# Side-chain changes in a minibinder against a general stress protein

The target was the general stress protein of Fructobacillus ficulneus.

Target sequence: MEHLLHNNVMAIKIQTQNGEIKVENDVIASVVGGATIANPGVVGMASRSALRDGMNQILNRENYGRGVVVSQTEAGVTVDVYIVVQYGMKLADISASVQRKVKYYLDSYLGIQVPEVNVIVQGIETKD

Starting binder sequence: DIEIDLQELLLDPNTLNITFREAPDGFVVRHLARDSDGKIRELEGDLPPDPDTVKFKEIAVLDQ

Co-folded model of the target and the binder:
């Protein structure tokens, strides 16, 4: 059932010398969404459950959780981000910028170190 | 041998998404698309840091 990629954790647990700290998914999604849209070539966040045959709907801030998947294992935390990109920019450049900024913001604002950020491009906005 | 422009793949209405997974030398890129038989095919390739093109190899055919 690998095609069920919806096993999003409700919170990330951070080990400290004094025990566990839990960070709720809504907080993580807000930070990730903000970091993501602040990159050149990103039109907006997309929903992980949306299909391309419908117009990709840009998520409002309240719905960023639909475009962010957080997974936590003993190997580490993985964040998957779903985006719509602007035509004309290199996807590798957009993806690298999003990865770097998401890692930076999660570390800076929440103290979460994320070794893996994956970018899923679900749509592309063209200008006529 | 044939490198595919990722933006042209995204313009294809049969493309569902393109995934960029982190790798030491750039990205592992996956192309998920619907074929003419209605099956979903998953192709994977490596993307070095500079070009925005990928040589894909099919890794899965998924039933819907």

All structures and outcomes here were computed rather than measured, and may not reflect real binding.

## Trial 1: L10I, E22Q and L47F

Applied to the starting sequence, L10I, E22Q and L47F strongly disfavored predicted binding. Binder L10, in the helix, had rested against target L91, V121 and I124, and binder L47 against target A92. Binder E22 had formed a salt bridge with target K103. The variant could not be placed reliably, so no single change could be blamed, and the starting design remained the parent sequence.

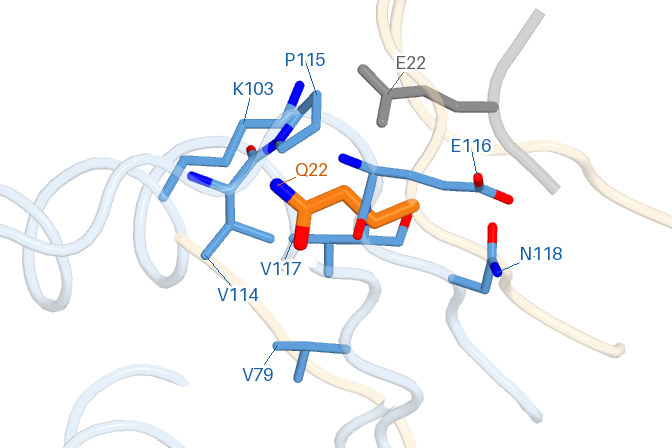
E22Q laid onto the parent's pose, with the old side chain gray, the new one orange and target residues, including K103 and V117, blue. In every panel, a dashed line is a polar contact in that particular model; the text counts only contacts that most of the models share.

## Trial 2: N17L, D37E and L47K

Against the parent sequence, N17L, D37E and L47K were predicted to leave a far poorer binder, and were dropped. Binder N17 had lain against target I120 and Q122, while binder D37 had no lasting contact. No dependable complex emerged. Placing a charge beside target A92 or removing an amide beside target Q122 may have been costly.

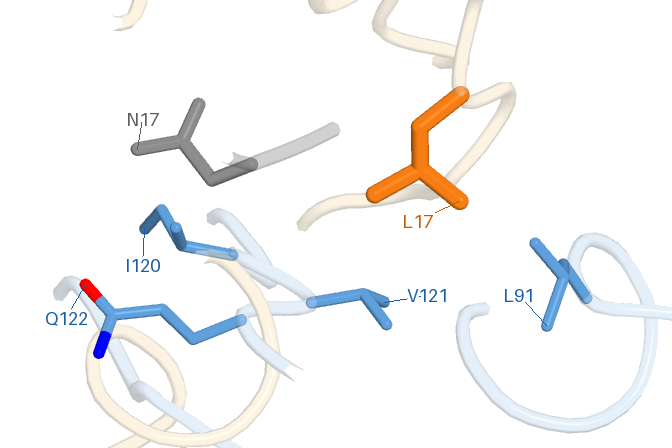
N17L overlaid on the parent's pose, near target I120, V121 and Q122.

## Trial 3: I18V and F27N

The computed outcome of I18V and F27N was a greatly destabilized complex, and neither was kept. Binder I18 had hydrogen-bonded to target V121 backbone to backbone, which valine could also do. Binder F27 had covered A92, S95, A96 and Q99 on a target helix. Losing that ring seemed the likelier cause, although the variant's position was uncertain.

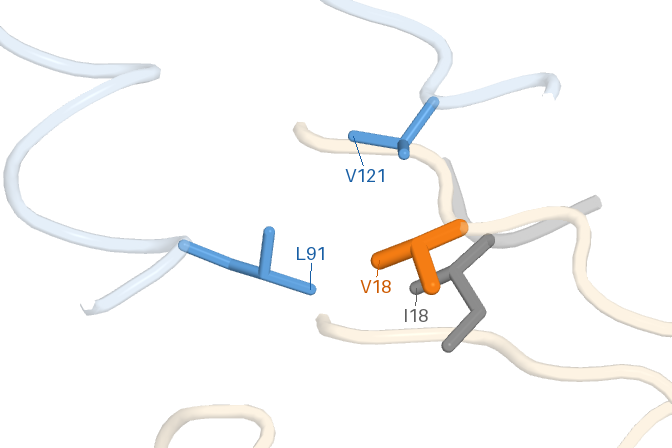
I18V beside target L91 and V121.

## Trial 4: E22Q, S36K and P51D

In the predictions, E22Q, S36K and P51D appeared to improve binding. Binder Q22 traded the salt bridge for hydrogen bonds to target Q99 and K103, kept those to V117 and N118, and also bonded to the target backbone at P115. An amide both donates and accepts hydrogen bonds, which plausibly suited this polar site. Binder K36 made no lasting contact and D51 only grazed target A92, but no change was tested alone. All three entered the parent sequence.

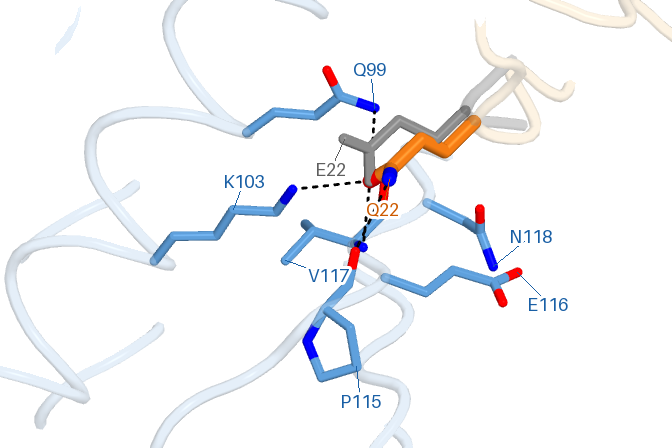
E22Q among target Q99, K103, P115, V117 and N118.

## Trial 5: P13H, Q22M and R34E

Predicted binding after P13H, Q22M and R34E was far worse than that of the parent sequence, which was retained. Binder M22 still touched target Q99, K103, E116 and V117, but the hydrogen bonds were gone, suggesting that filling this site was not enough. Binder E34 gained a salt bridge with target R52, which binder H13 also brushed, without rescuing the variant.

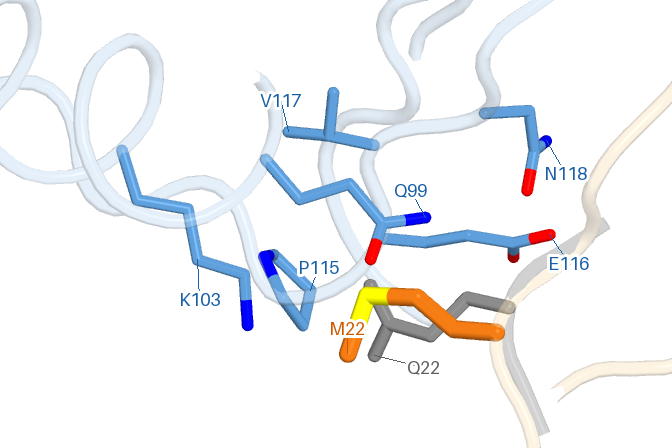
Q22M near target Q99, K103, E116 and V117.

## Trial 6: Q22E, F27N and D52E

Introduced into the parent sequence, Q22E, F27N and D52E heavily disfavored modelled binding and were discarded. They removed the binder's amide at 22 and ring at 27, and lengthened D52, which had hydrogen-bonded to the backbone of target L91. Without a trustworthy structure, their effects could not be separated.

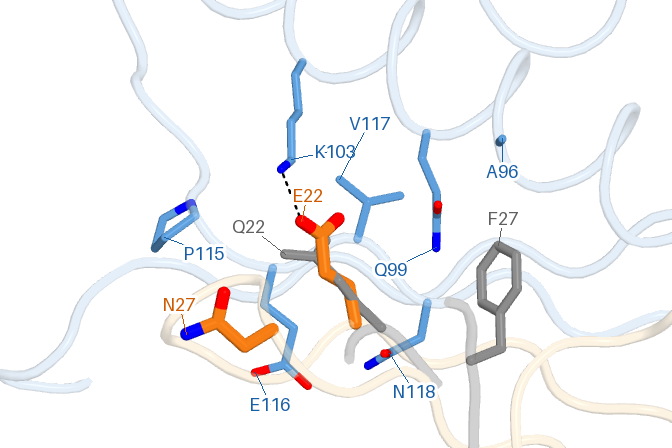
Q22E and F27N with target A96, Q99, K103 and V117.

## Trial 7: L10Y and F20Y

L10Y and F20Y were predicted to make a much poorer binder than the parent sequence, and were set aside. Binder L10 and F20 had shared a hydrophobic patch formed by target L91 and V121. The variant found no convincing placement, perhaps because the tyrosines crowded the patch or buried hydroxyl groups without partners.

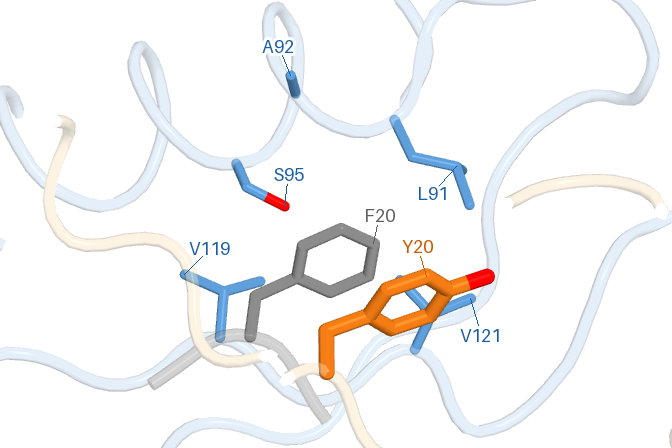
F20Y amid target L91, S95, V119 and V121.

## Trial 8: I18V and R21K

The computed outcome of I18V and R21K was a complex of about unchanged stability, so the parent sequence stood. Binder V18 preserved the backbone pairing with target V121. Binder K21 stayed against target N118 and added a salt bridge with target E116, without evident net benefit. The tolerance of valine here pointed to F27N as the damaging change in trial 3.

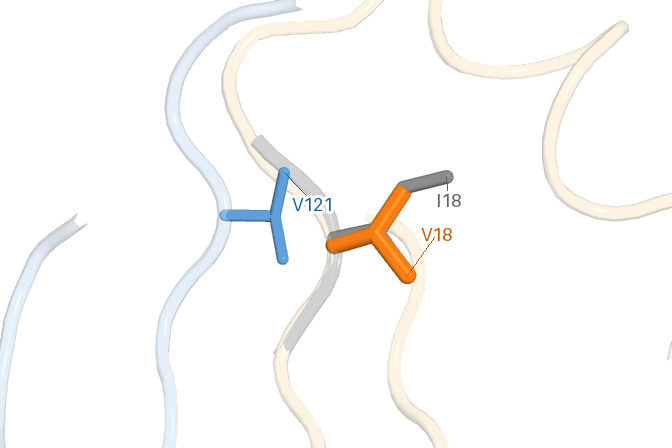
I18V next to target V121.

## Trial 9: L11M, N17V and Q22Y

As modelled, L11M, N17V and Q22Y appeared to impair binding severely, and none was adopted. Binder L11 had leaned on target Y87, and binder N17 on target I120 and Q122. A bulky tyrosine probably could not reproduce the hydrogen bonds of binder Q22, but the complex was too uncertain to confirm this.

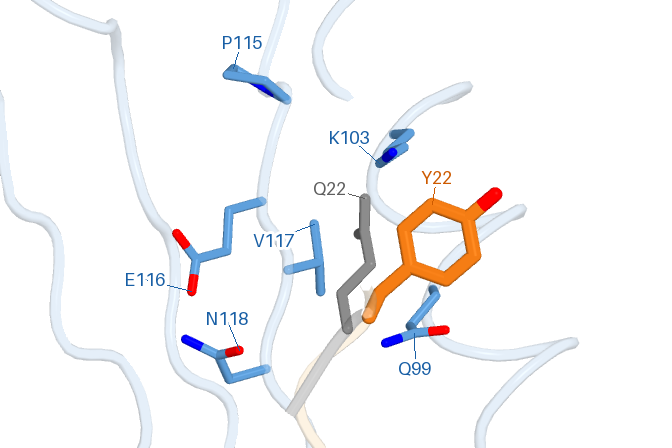
Q22Y beside target Q99, K103 and P115 through N118.

## Trial 10: L10M, F20W and R34Y

Expected binding after L10M, F20W and R34Y fell far below that of the parent sequence, which stayed in place. Binder R34 had only skimmed target L51 and R52, whereas binder L10 and F20 sat firmly against target L91 and V121. No reliable arrangement was found. As in trial 7, a larger ring at 20 may not have fitted, though both trials also altered position 10.

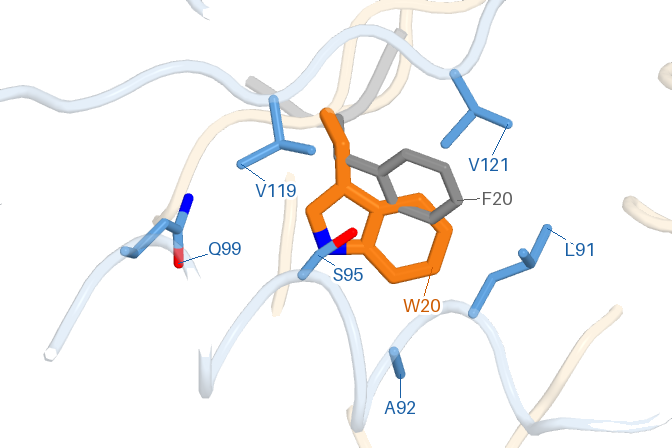
F20W among target L91, A92, S95, V119 and V121.

## Trial 11: L10I and T19I

Applied to the parent sequence, L10I and T19I favored predicted binding, and both were carried forward. Binder I10 still met target L91, V121 and I124, and binder I19 still met target I120. Isoleucine suits a strand and offers a more hydrophobic partner than threonine, so position 19 may have contributed. However, binder L6 loosened from target L91, and binder Q7 lost contacts with target Y87 and G88, so the contacts did not clearly explain the gain.

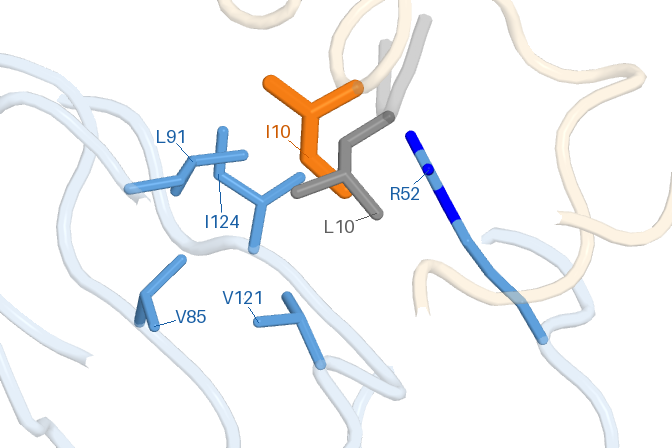
L10I with target R52, L91, V121 and I124.

## Trial 12: I18V and F27N

Against the updated parent sequence, I18V and F27N were again predicted to give a far poorer binder, and were rejected. The variant had no well-defined position. Given trial 8, the probable cause was that a small, polar asparagine could not replace the ring lying across target A92, S95 and A96.

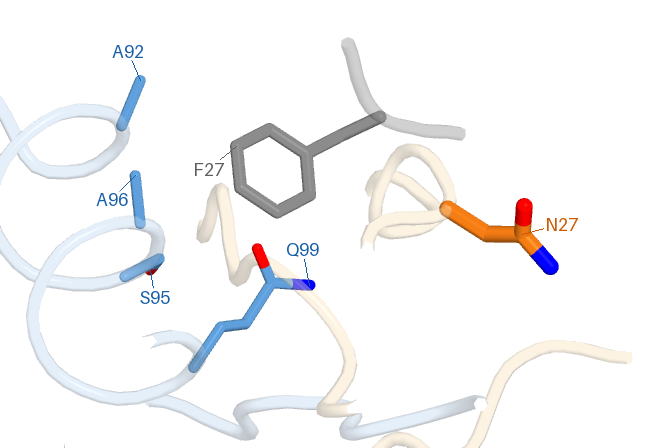
F27N superimposed on the parent's pose, beside target A92, S95, A96 and Q99.

## Trial 13: L6F, F27K and L47I

The modelled outcome of L6F, F27K and L47I was a sharply destabilized complex, and the parent sequence was kept. Binder L6 and L47 had made only glancing contact with target L91 and A92, respectively. Suspicion therefore fell on the charged lysine at 27, a poor match for the target's alanines, although no credible structure was available to check this.

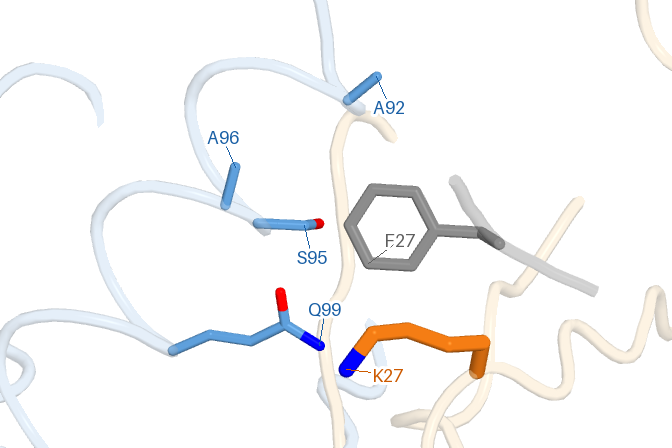
F27K laid onto the parent's pose, near target A92, S95, A96 and Q99.

## Trial 14: D12W and L16W

D12W and L16W appeared to impair predicted binding greatly and were not retained. Both tryptophans reached target R52, binder W12 through its backbone and W16 by packing, where the old residues had made little contact. Elsewhere, binder I10 left target V121 and met Y87, while binder I19 gained target L4. Disturbed packing at the hydrophobic patch may have outweighed the added contacts.

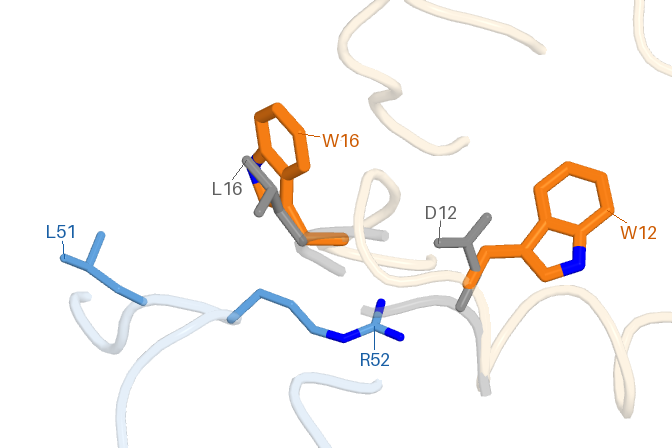
L16W and D12W beside target L51 and R52.

## Trial 15: N17Q, R21K and L43F

Computed binding after N17Q, R21K and L43F was better than that of the parent sequence, and all three were kept. Binder N17 had by then only brushed the target, whereas the longer Q17 lay against target L51, I120 and Q122 and hydrogen-bonded to Q122. Binder K21 formed the salt bridge with target E116 that had brought no evident gain in trial 8. Binder F43 made no lasting contact, but binder I19 and E42 now met target H3. Glutamine's reach was a plausible, though unisolated, contributor.

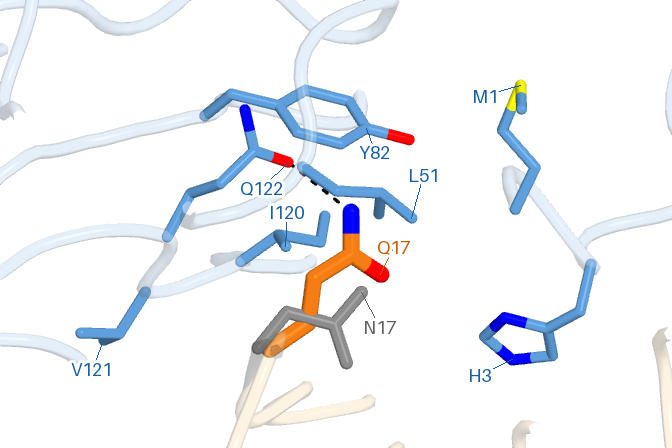
N17Q among target H3, L51, I120 and Q122.

## Trial 16: Q7H and F27Q

Made in the parent sequence, Q7H and F27Q strongly disfavored predicted binding and were discarded. Binder Q7 had hydrogen-bonded to the target backbone at M89 and L91, whereas H7 merely grazed target G88 and M89. Binder Q27 lost hold of the target helix. The binder shifted, parting its I10 from target L91 and its I19 from target H3, and breaking the bond between its Q22 and target Q99. Either change could have started the movement.

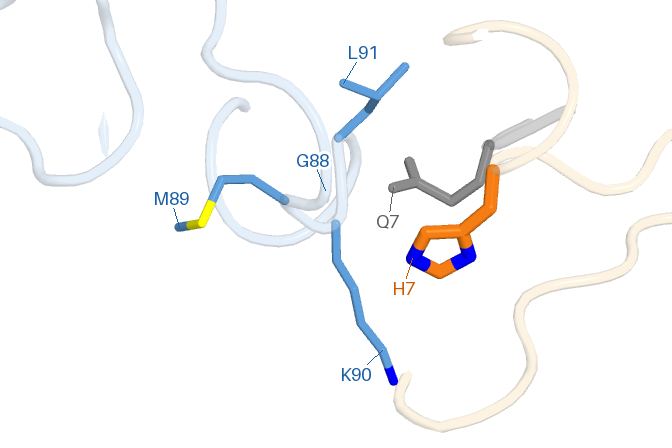
Q7H beside target G88, M89, K90 and L91.

## What the target wants from a binder

The best design came from trial 15 and carried L10I, N17Q, T19I, R21K, E22Q, S36K, L43F and P51D. It was predicted to bind far better than the start, with a confidently modelled interface.

Final binder sequence: DIEIDLQELILDPNTLQIIFKQAPDGFVVRHLARDKDGKIREFEGDLPPDDDTVKFKEIAVLDQ

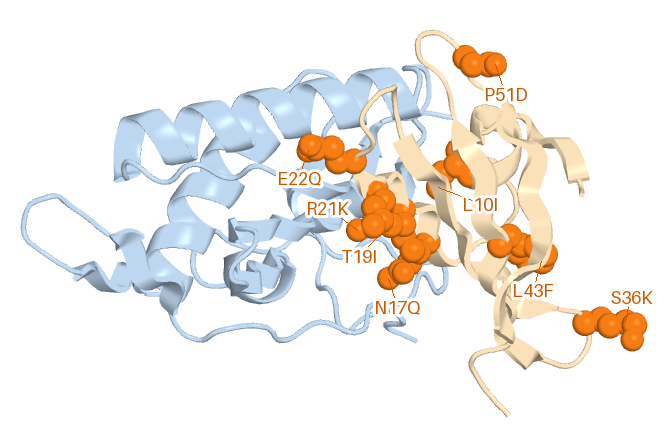
The final complex, with the target pale blue, the binder pale orange and side chains that differ from the start as orange spheres.

The predictions favored a binder strand paired through the backbone at positions 18 and 20 with target V121 and V119. Around it they favored hydrophobic side chains: binder I10 and F20 against target L91 and its neighbors, binder I19 against target I120, and binder F27 across target A92, S95 and A96. Glutamine suited the polar sites, with binder Q7 bonding to the target backbone at M89 and L91, Q17 to target Q122, and Q22 to target Q99, K103 and nearby backbone. Valine at 18 and lysine at 21 were tolerated together.

The predictions disfavored variants with polar or charged residues at binder position 27, larger rings at 20, methionine or tyrosine at 10 or 22, histidine at 7, or tryptophans at 12 and 16. Every trial combined changes, so these preferences remained inferences, the best supported being to keep phenylalanine at 27.